# Redesigning a minibinder for a hemerythrin domain

The target is a hemerythrin domain-containing protein from a Candidatus Rokubacteria bacterium.

Target sequence: MKATDLLKKQHKEVKSLFKKIEKTENGRARRQLLDEIATALHGHTVIEEEMFYPAVRGLETQKAEEMVLEAFEEHHVVKLVLAELPKVNTEDDRFEAKMTVLSELVEHHADEEEKEMFKLAQKLGKDELESLGEQMQERFEAVRSQSRQAA

Starting binder: QPTEEERRRRRRRAARMIRYFIEIARRLINRFLRRVKNGGNEEENVRELREDLQILIQLAAEFMREFMQ

A model of the two together, with the target as the first chain:
């Protein structure tokens, strides 16, 4: 699976989780879904920052460089919200607002990557994207396994 | 001391991130408009949008403070 296909699949999975938590009323179930979202986003951002973004940056164009730097900043904004959510009661109106803002931040970031960065990444070539995707999948599973053990 | 090129790069980054936050505000407004079209309590919908936008503004302010340091 190409790196861009893997990331697109993960974008769809996170979007589905956001829709599911929106429809979930039970506080414990909502907290569990938030944990799933946070775990998925953590693994997703790790493989992007460690592997995918450096590969795109390796194209050595001003466009690629600026897109990667912007993506890192957007990740930082997402991480700010994620760090605050465990501190807020799921019944608090601020929790609902933070979840709504988080979902829009992530979905816009994902949509822009698919629209622009992934098209640029095709310049790496099919073989490199497939090799990178295999490594990213392995890394993602390792990160997810570590999160479950630490819990 | 940052060079002039570094200051110009920082300003462009800030502009892009402000644009990002503006687009998020647009998404929140569109979410509100869809809820109004689908019915429901208008006062509650307006209140929810206000809460969402307040979170976004606070987040943007926090980002800009960290960015400027």
């Amino acid at each position: 699976m190409k790196a861009t296909d893997l990331l697109k699949k993960q974008h769809k999975e996170v979007k589905s989780l956001f829709k599911k938590i929106e429809k979930t009323e039970n506080g414990r179930a909502r907290r569990q879904l938030l944990d799933e979202i946070a775990t998925a986003l953590h693994g997703h951002t790790v493989i992007e920052e460690e592997m995918f973004y450096p590969a795109v940056r390796g194209l050595e164009t001003q466009k690629a460089e600026e897109m990667v730097l912007e993506a890192f900043e957007e990740h930082h904004v997402v991480k700010l919200v994620l760090a605050e959510l465990p501190k807020v009661n799921t019944e608090d109106d601020r929790f609902e607002a933070k979840m709504t803002v988080l979902s829009e931040l992530v979905e816009h970031h994902a949509d822009e990557e698919e629209k622009e960065m992934f098209k640029l990444a095709q310049k790496l070539g099919k073989d490199e994207l497939e090799s990178l995707g295999e490594q990213m999948q392995e890394r993602f599973e390792a990160v997810r396994s570590q999160s479950r053990q630490a819990a | 001391q940052p060079t002039e090129e570094e200051r110009r790069r920082r300003r462009r980054r800030a502009a892009r991130m402000i644009r990002y936050f503006i687009e998020i505000a647009r998404r929140l407004i569109n979410r509100f408009l869809r809820r109004v079209k689908n019915g429901g309590n208008e006062e509650e919908n307006v209140r929810e949008l206000r809460e969402d936008l307040q979170i976004l503004i606070q987040l943007a302010a926090e980002f800009m403070r960290e960015f400027m340091q």

Every structure and binding outcome here comes from computation, not measurement.

## E23G and F63H

Problem: Is predicted binding lower or higher after the binder substitutions E23G and F63H?

Solution: Neither; essentially the same. G23 gives up most of E23's contact with target H108. On the binder's second helix, H63 lies against target E73, H76 and V77 as F63 did, and adds hydrogen bonds to the first two, while binder L59 loses target V77 and L80. Gains and losses may cancel. The starting design remains the baseline, the best design so far.

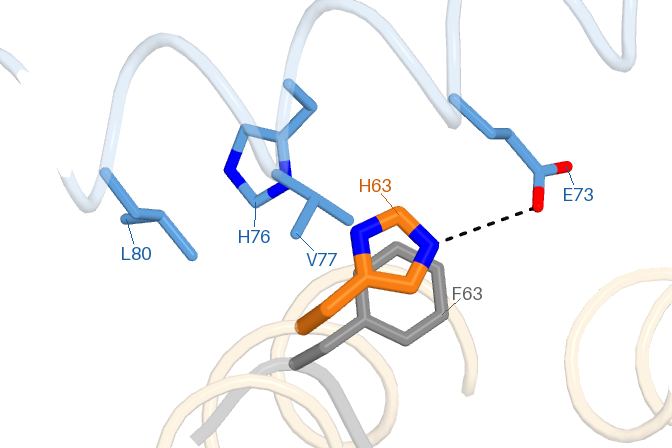
F63H, with the old side chain gray, the new one orange and target E73, H76, V77 and L80 blue. Each close-up shows one of several predicted models, with close polar atoms joined by dashes; the text follows the consensus of the predictions, so the two can differ.

## I24N and L56M

Problem: Is the I24N, L56M mutant expected to bind less or more avidly than the baseline?

Solution: Much less avidly, with no reliable complex predicted. I24, on the first helix, rests against target E104, L105 and H108, whereas L56 only grazes target V101. A polar amide probably suits the sheltered spot at 24 poorly, though L56M may contribute.

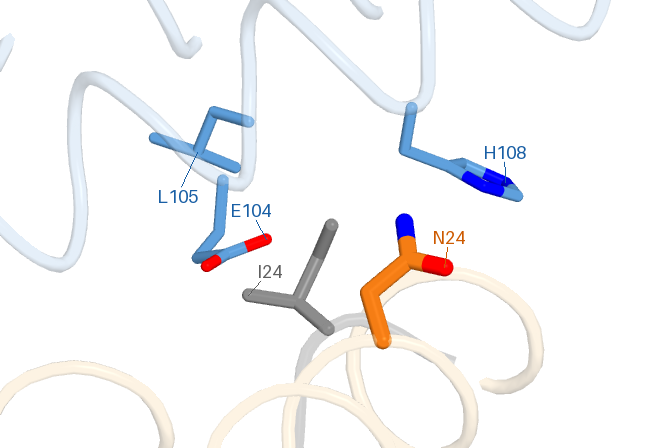
I24N laid onto the baseline's pose, beside target E104, L105 and H108.

## I24W and L28Y

Problem: Going by the prediction, should we keep, cut or shrug at I24W with L28Y?

Solution: Cut; predicted binding worsens sharply, and the binder's placement becomes uncertain. These positions lie a helical turn apart, with L28 just brushing target T100, V101 and E104. Two large rings may simply not fit where two aliphatic side chains did.

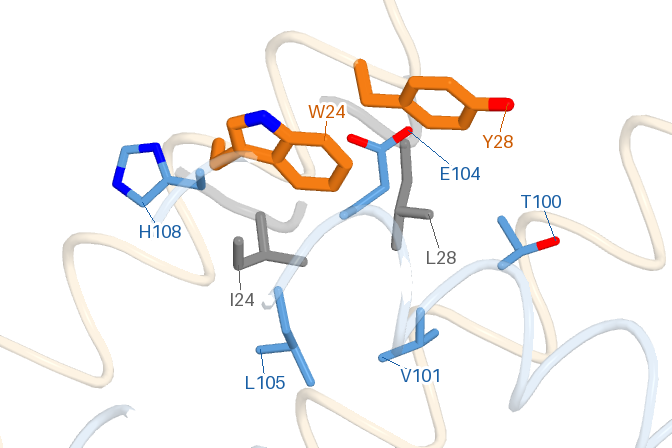
I24W and L28Y laid onto the baseline's pose, near target T100, V101, E104, L105 and H108.

## I24S and E66V

Problem: Would the binder be expected to bind better or worse after I24S and E66V?

Solution: Far worse, apparently, and no dependable pose emerges. Serine offers little nonpolar surface to target L105, and valine cannot make binder E66's hydrogen bond to target H76. Either loss could matter.

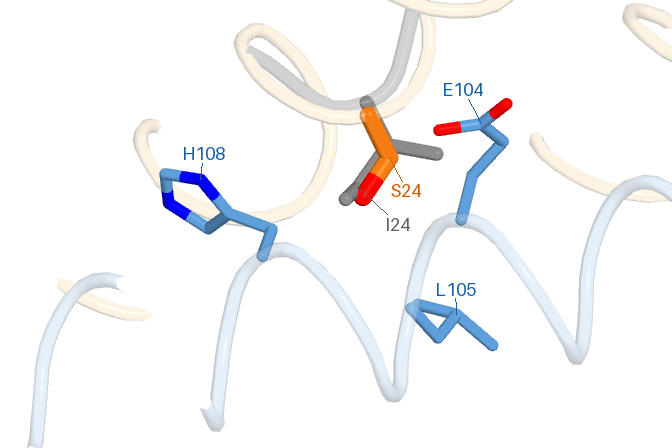
I24S laid onto the baseline's pose, facing target E104, L105 and H108.

## F21L and R27N

Problem: Is the predicted effect of F21L and R27N on affinity enhancing, neutral or detrimental?

Solution: Detrimental. L21 hardly reaches target V77, which F21 covered. N27 hydrogen-bonds to target E104 and H108 but forfeits the arginine's salt bridges to E104 and D111. A short, neutral amide seems a poor trade on this acidic patch, although the thinner packing at 21 may share the blame.

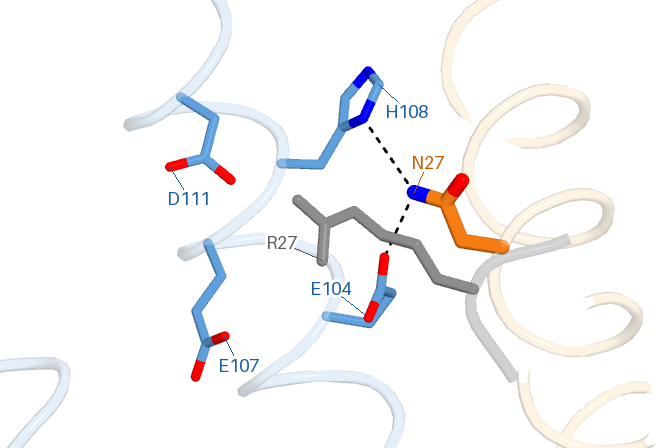
R27N with target E104, E107, H108 and D111.

## R13Y and E23Q

Problem: Is modelled binding lower or higher after R13Y and E23Q?

Solution: Neither; about the same. Position 13 exchanges a salt bridge with target E73 for packing against target L69, and Q23 leans on target H108 just as E23 did. Neither charge appears essential. The baseline is unchanged.

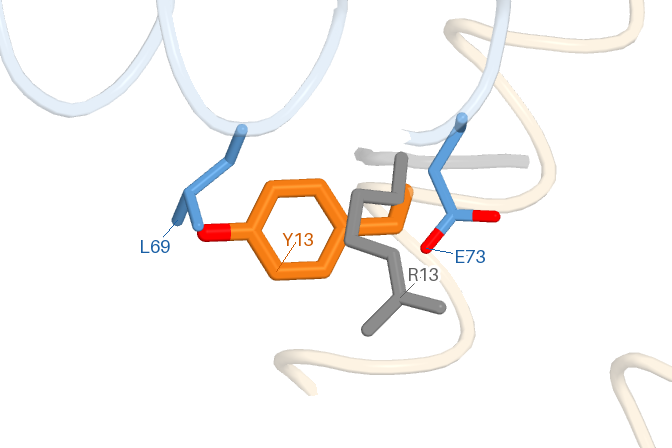
R13Y beside target L69 and E73.

## R16D and R31N

Problem: Should the R16D, R31N mutant bind less or more avidly, by prediction?

Solution: Far less avidly, with no trustworthy docking. R16 lies against target E70, where an aspartate would face a like charge. R31 forms a salt bridge with target E22 and touches T100, and asparagine lacks both its charge and its reach. Losing two positive charges beside acidic residues is a plausible cause.

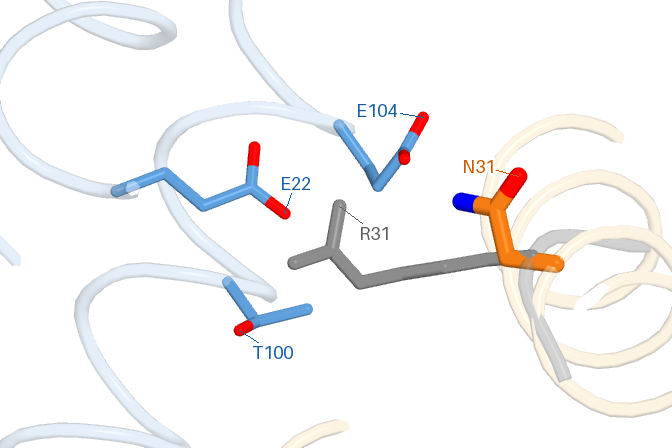
R31N laid onto the baseline's pose, near target E22, T100 and E104.

## I55F and L59E

Problem: What is your call on I55F with L59E: keep, cut or indifferent?

Solution: Cut; predicted binding worsens. F55 retains the isoleucine's contacts with target A97, K98 and V101 and extends to V81 and E84. Of L59's nonpolar partners, target V77, L80 and V81, E59 keeps only V81, and it puts a negative charge near target E84. That repulsion may outweigh the added packing.

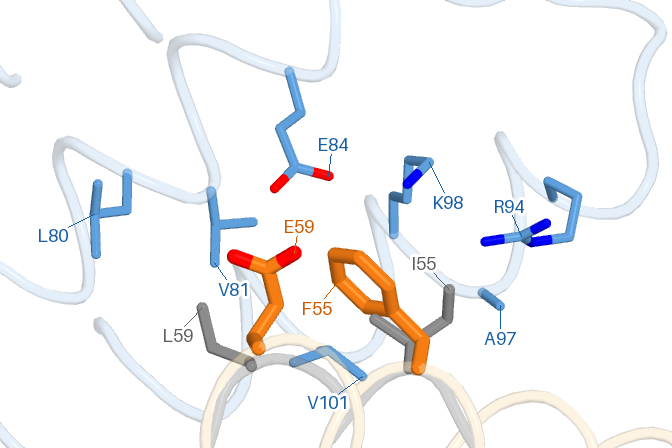
I55F and L59E among target L80, V81, E84, A97, K98 and V101.

## F21Y and E66K

Problem: Do F21Y and E66K make for better or worse predicted binding?

Solution: Worse, apparently. Y21 still meets target V77, with no new partner for its hydroxyl. K66 loses the hydrogen bond to target H76, and binder F63 and L59 slip off target H76 and L80 respectively. The second helix may sit less snugly, but neither substitution is tested alone.

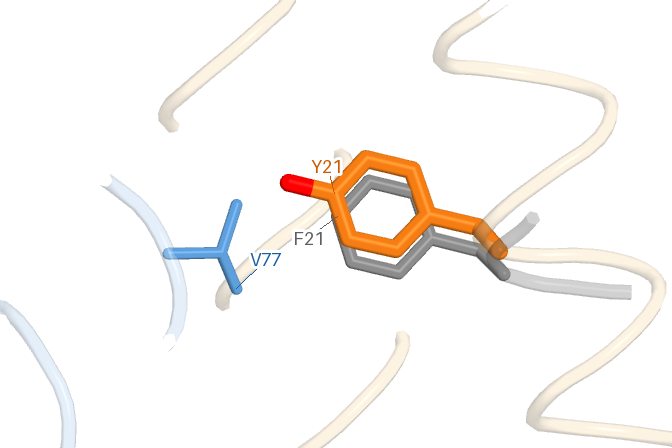
F21Y against target V77.

## I24V and F63H

Problem: How would you classify the computed effect of I24V and F63H on affinity: enhancing, neutral or detrimental?

Solution: Enhancing. V24 keeps the contacts with target E104, L105 and H108, while binder Y20 gains target H109 and binder L28 settles against target E104. H63 again hydrogen-bonds to target E73 and H76, and binder L59 again loses V77 and L80. The smaller valine may let the first helix sit closer. Since F63H with E23G was neutral, the partner substitution matters, but valine cannot be credited alone. This mutant becomes the baseline, carrying both substitutions forward.

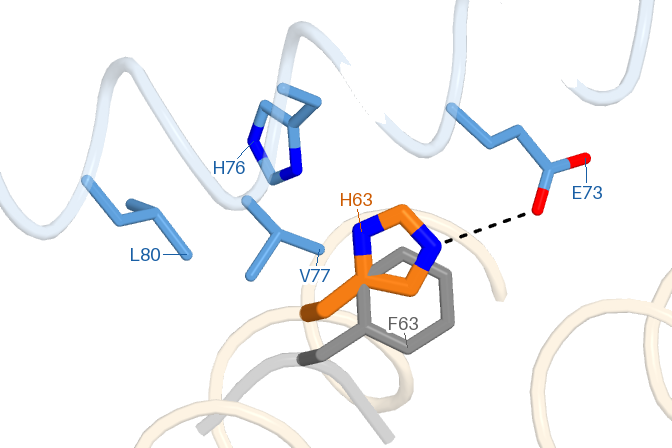
F63H with target E73, H76, V77 and L80.

## V24D and I55S

Problem: Is predicted binding lower or higher after V24D and I55S?

Solution: Much lower, and the complex cannot be modelled with confidence. Aspartate would put a charge against target L105 and beside acidic E104. Serine would strip away much of I55's packing on target A97, K98 and V101. Each helix probably loses a nonpolar foothold.

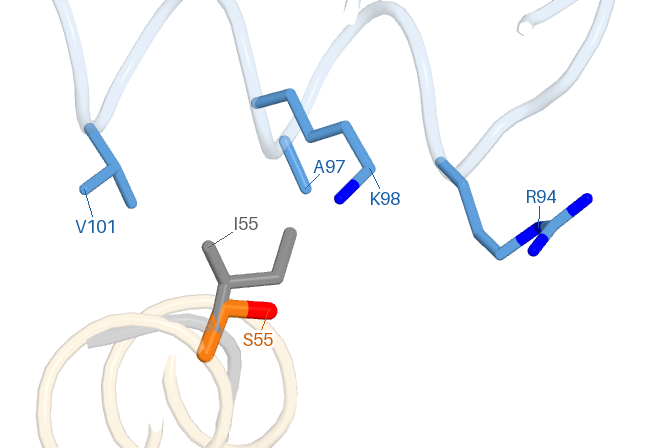
I55S laid onto the baseline's pose, near target R94, A97, K98 and V101.

## L28E and H63I

Problem: Is the L28E, H63I mutant predicted to bind less or more avidly than the baseline?

Solution: Much less avidly. E28 loses target V101 and brings its carboxylate close to that of target E104. I63 touches target V77 and L80 but abandons E73 and H76, hydrogen bonds included. Binder R19 gains a salt bridge to target E70, which seemingly cannot offset the repulsion and lost contacts.

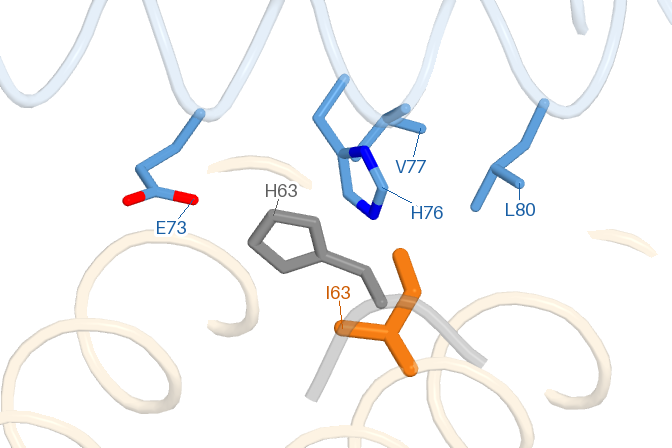
H63I beside target E73, H76, V77 and L80.

## R27Y and D52N

Problem: Keep, cut or indifferent: what is the verdict on R27Y with D52N?

Solution: Cut; computed binding falls steeply. In this baseline R27 forms salt bridges with target E104, E107 and D111, whereas Y27 merely rests on E104. N52 keeps target T100 and adds V101. Arginine's loss is the likelier cause, echoing the mutant containing R27N.

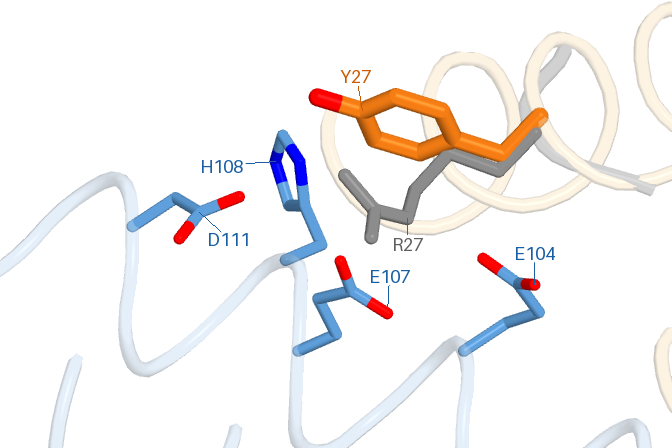
R27Y facing target E104, E107, H108 and D111.

## R31Q and L59F

Problem: Would you expect better or worse modelled binding after R31Q and L59F?

Solution: Far worse, apparently. Q31 hydrogen-bonds to target E104 but gives up the E22 salt bridge and the T100 contact. F59 keeps target V81 and adds E84, yet binder Y20, L28 and F67 each lose a contact. The missing charge, the bulky ring or both may shift the binder.

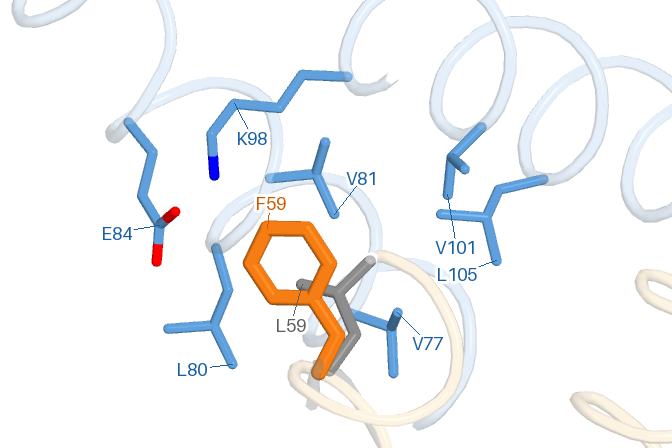
L59F among target V77, L80, V81, E84 and V101.

## E23L and R31E

Problem: Are E23L and R31E enhancing, neutral or detrimental for predicted affinity?

Solution: Strongly detrimental, leaving no credible pose. Position 23, beside target H108, has accepted glycine and glutamine in earlier mutants. Suspicion therefore falls on E31, which would turn attraction to target E22 into repulsion.

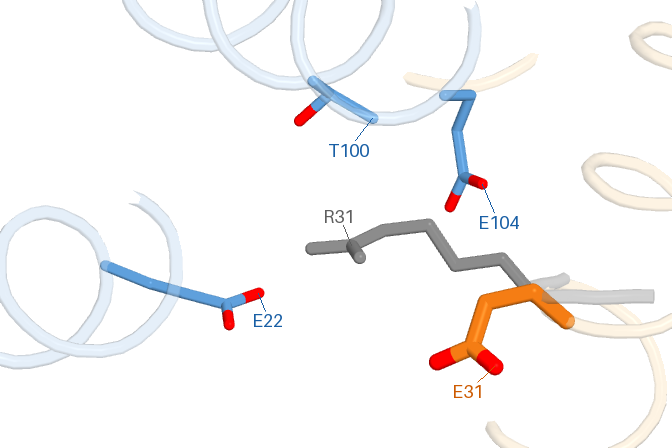
R31E laid onto the baseline's pose, near target E22, T100 and E104.

## R12K and R31E

Problem: Is computed binding lower or higher after R12K and R31E?

Solution: Far lower, again without a convincing complex. R12 forms a salt bridge with the target's E66, and lysine preserves the charge needed for it. With R31E common to both mutants, the case against that charge reversal strengthens.

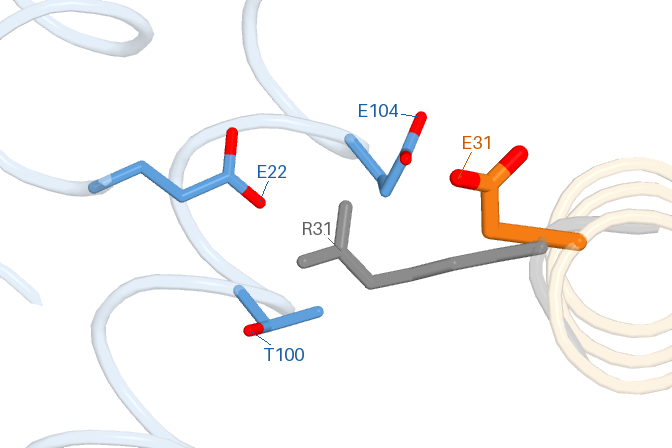
R31E laid onto the baseline's pose, with target E22, T100 and E104.

## R13M and L59A

Problem: Is the R13M, L59A mutant expected to bind less or more avidly than the baseline?

Solution: More avidly. M13 replaces the salt bridge to target E73 with packing along L69, E70 and E73. A59 only skims target V77, L80 and V81, where L59 pressed on V81, and binder L56 now meets target V101. A small residue at 59 may let the second helix settle, though the pair's effects cannot be separated. Both substitutions are kept.

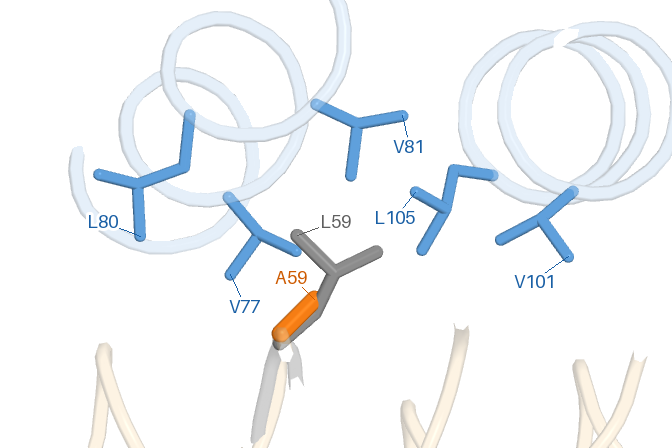
L59A with target V77, L80, V81, V101 and L105.

## The resulting design

The best design overall combines R13M, I24V, L59A and F63H. It is predicted to bind far better than the start, with a confidently modelled interface.

Final binder: QPTEEERRRRRRMAARMIRYFIEVARRLINRFLRRVKNGGNEEENVRELREDLQILIQAAAEHMREFMQ

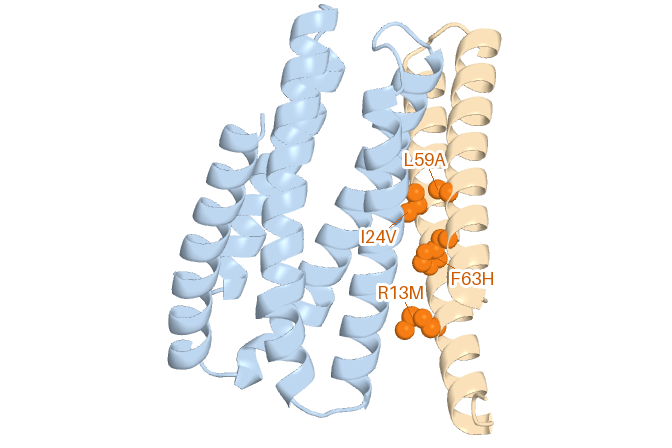
The final complex, with the target pale blue, the binder pale orange and side chains that differ from the start as orange spheres.

## What this target wants

The predictions favor a closely fitted nonpolar center, though these lessons are inferred from paired substitutions. Binder Y20 and V24 cover target L105 and H108, F21 meets V77, and L28, I55 and L56 gather around V101. Position 24 appears to need a modest aliphatic side chain, as mutants with polar, charged or very large residues there lose their pose. At 59, alanine features in the best design, while mutants with glutamate or phenylalanine fare worse.

Around this center, the predictions favor arginines facing acids: binder R27 toward target E104, E107 and D111, R31 toward E22, and R16 toward E66 and E70. Binder H63 and E66 supply hydrogen bonds to target H76, with H63 also reaching E73. Position 13 can trade its charge for packing, and 23 seems fairly tolerant.

Avoid removing the arginines at 27 and 31, crowding the center with large rings, or placing acidic side chains at 16, 24, 28, 31 or 59, next to the target's own negative charges.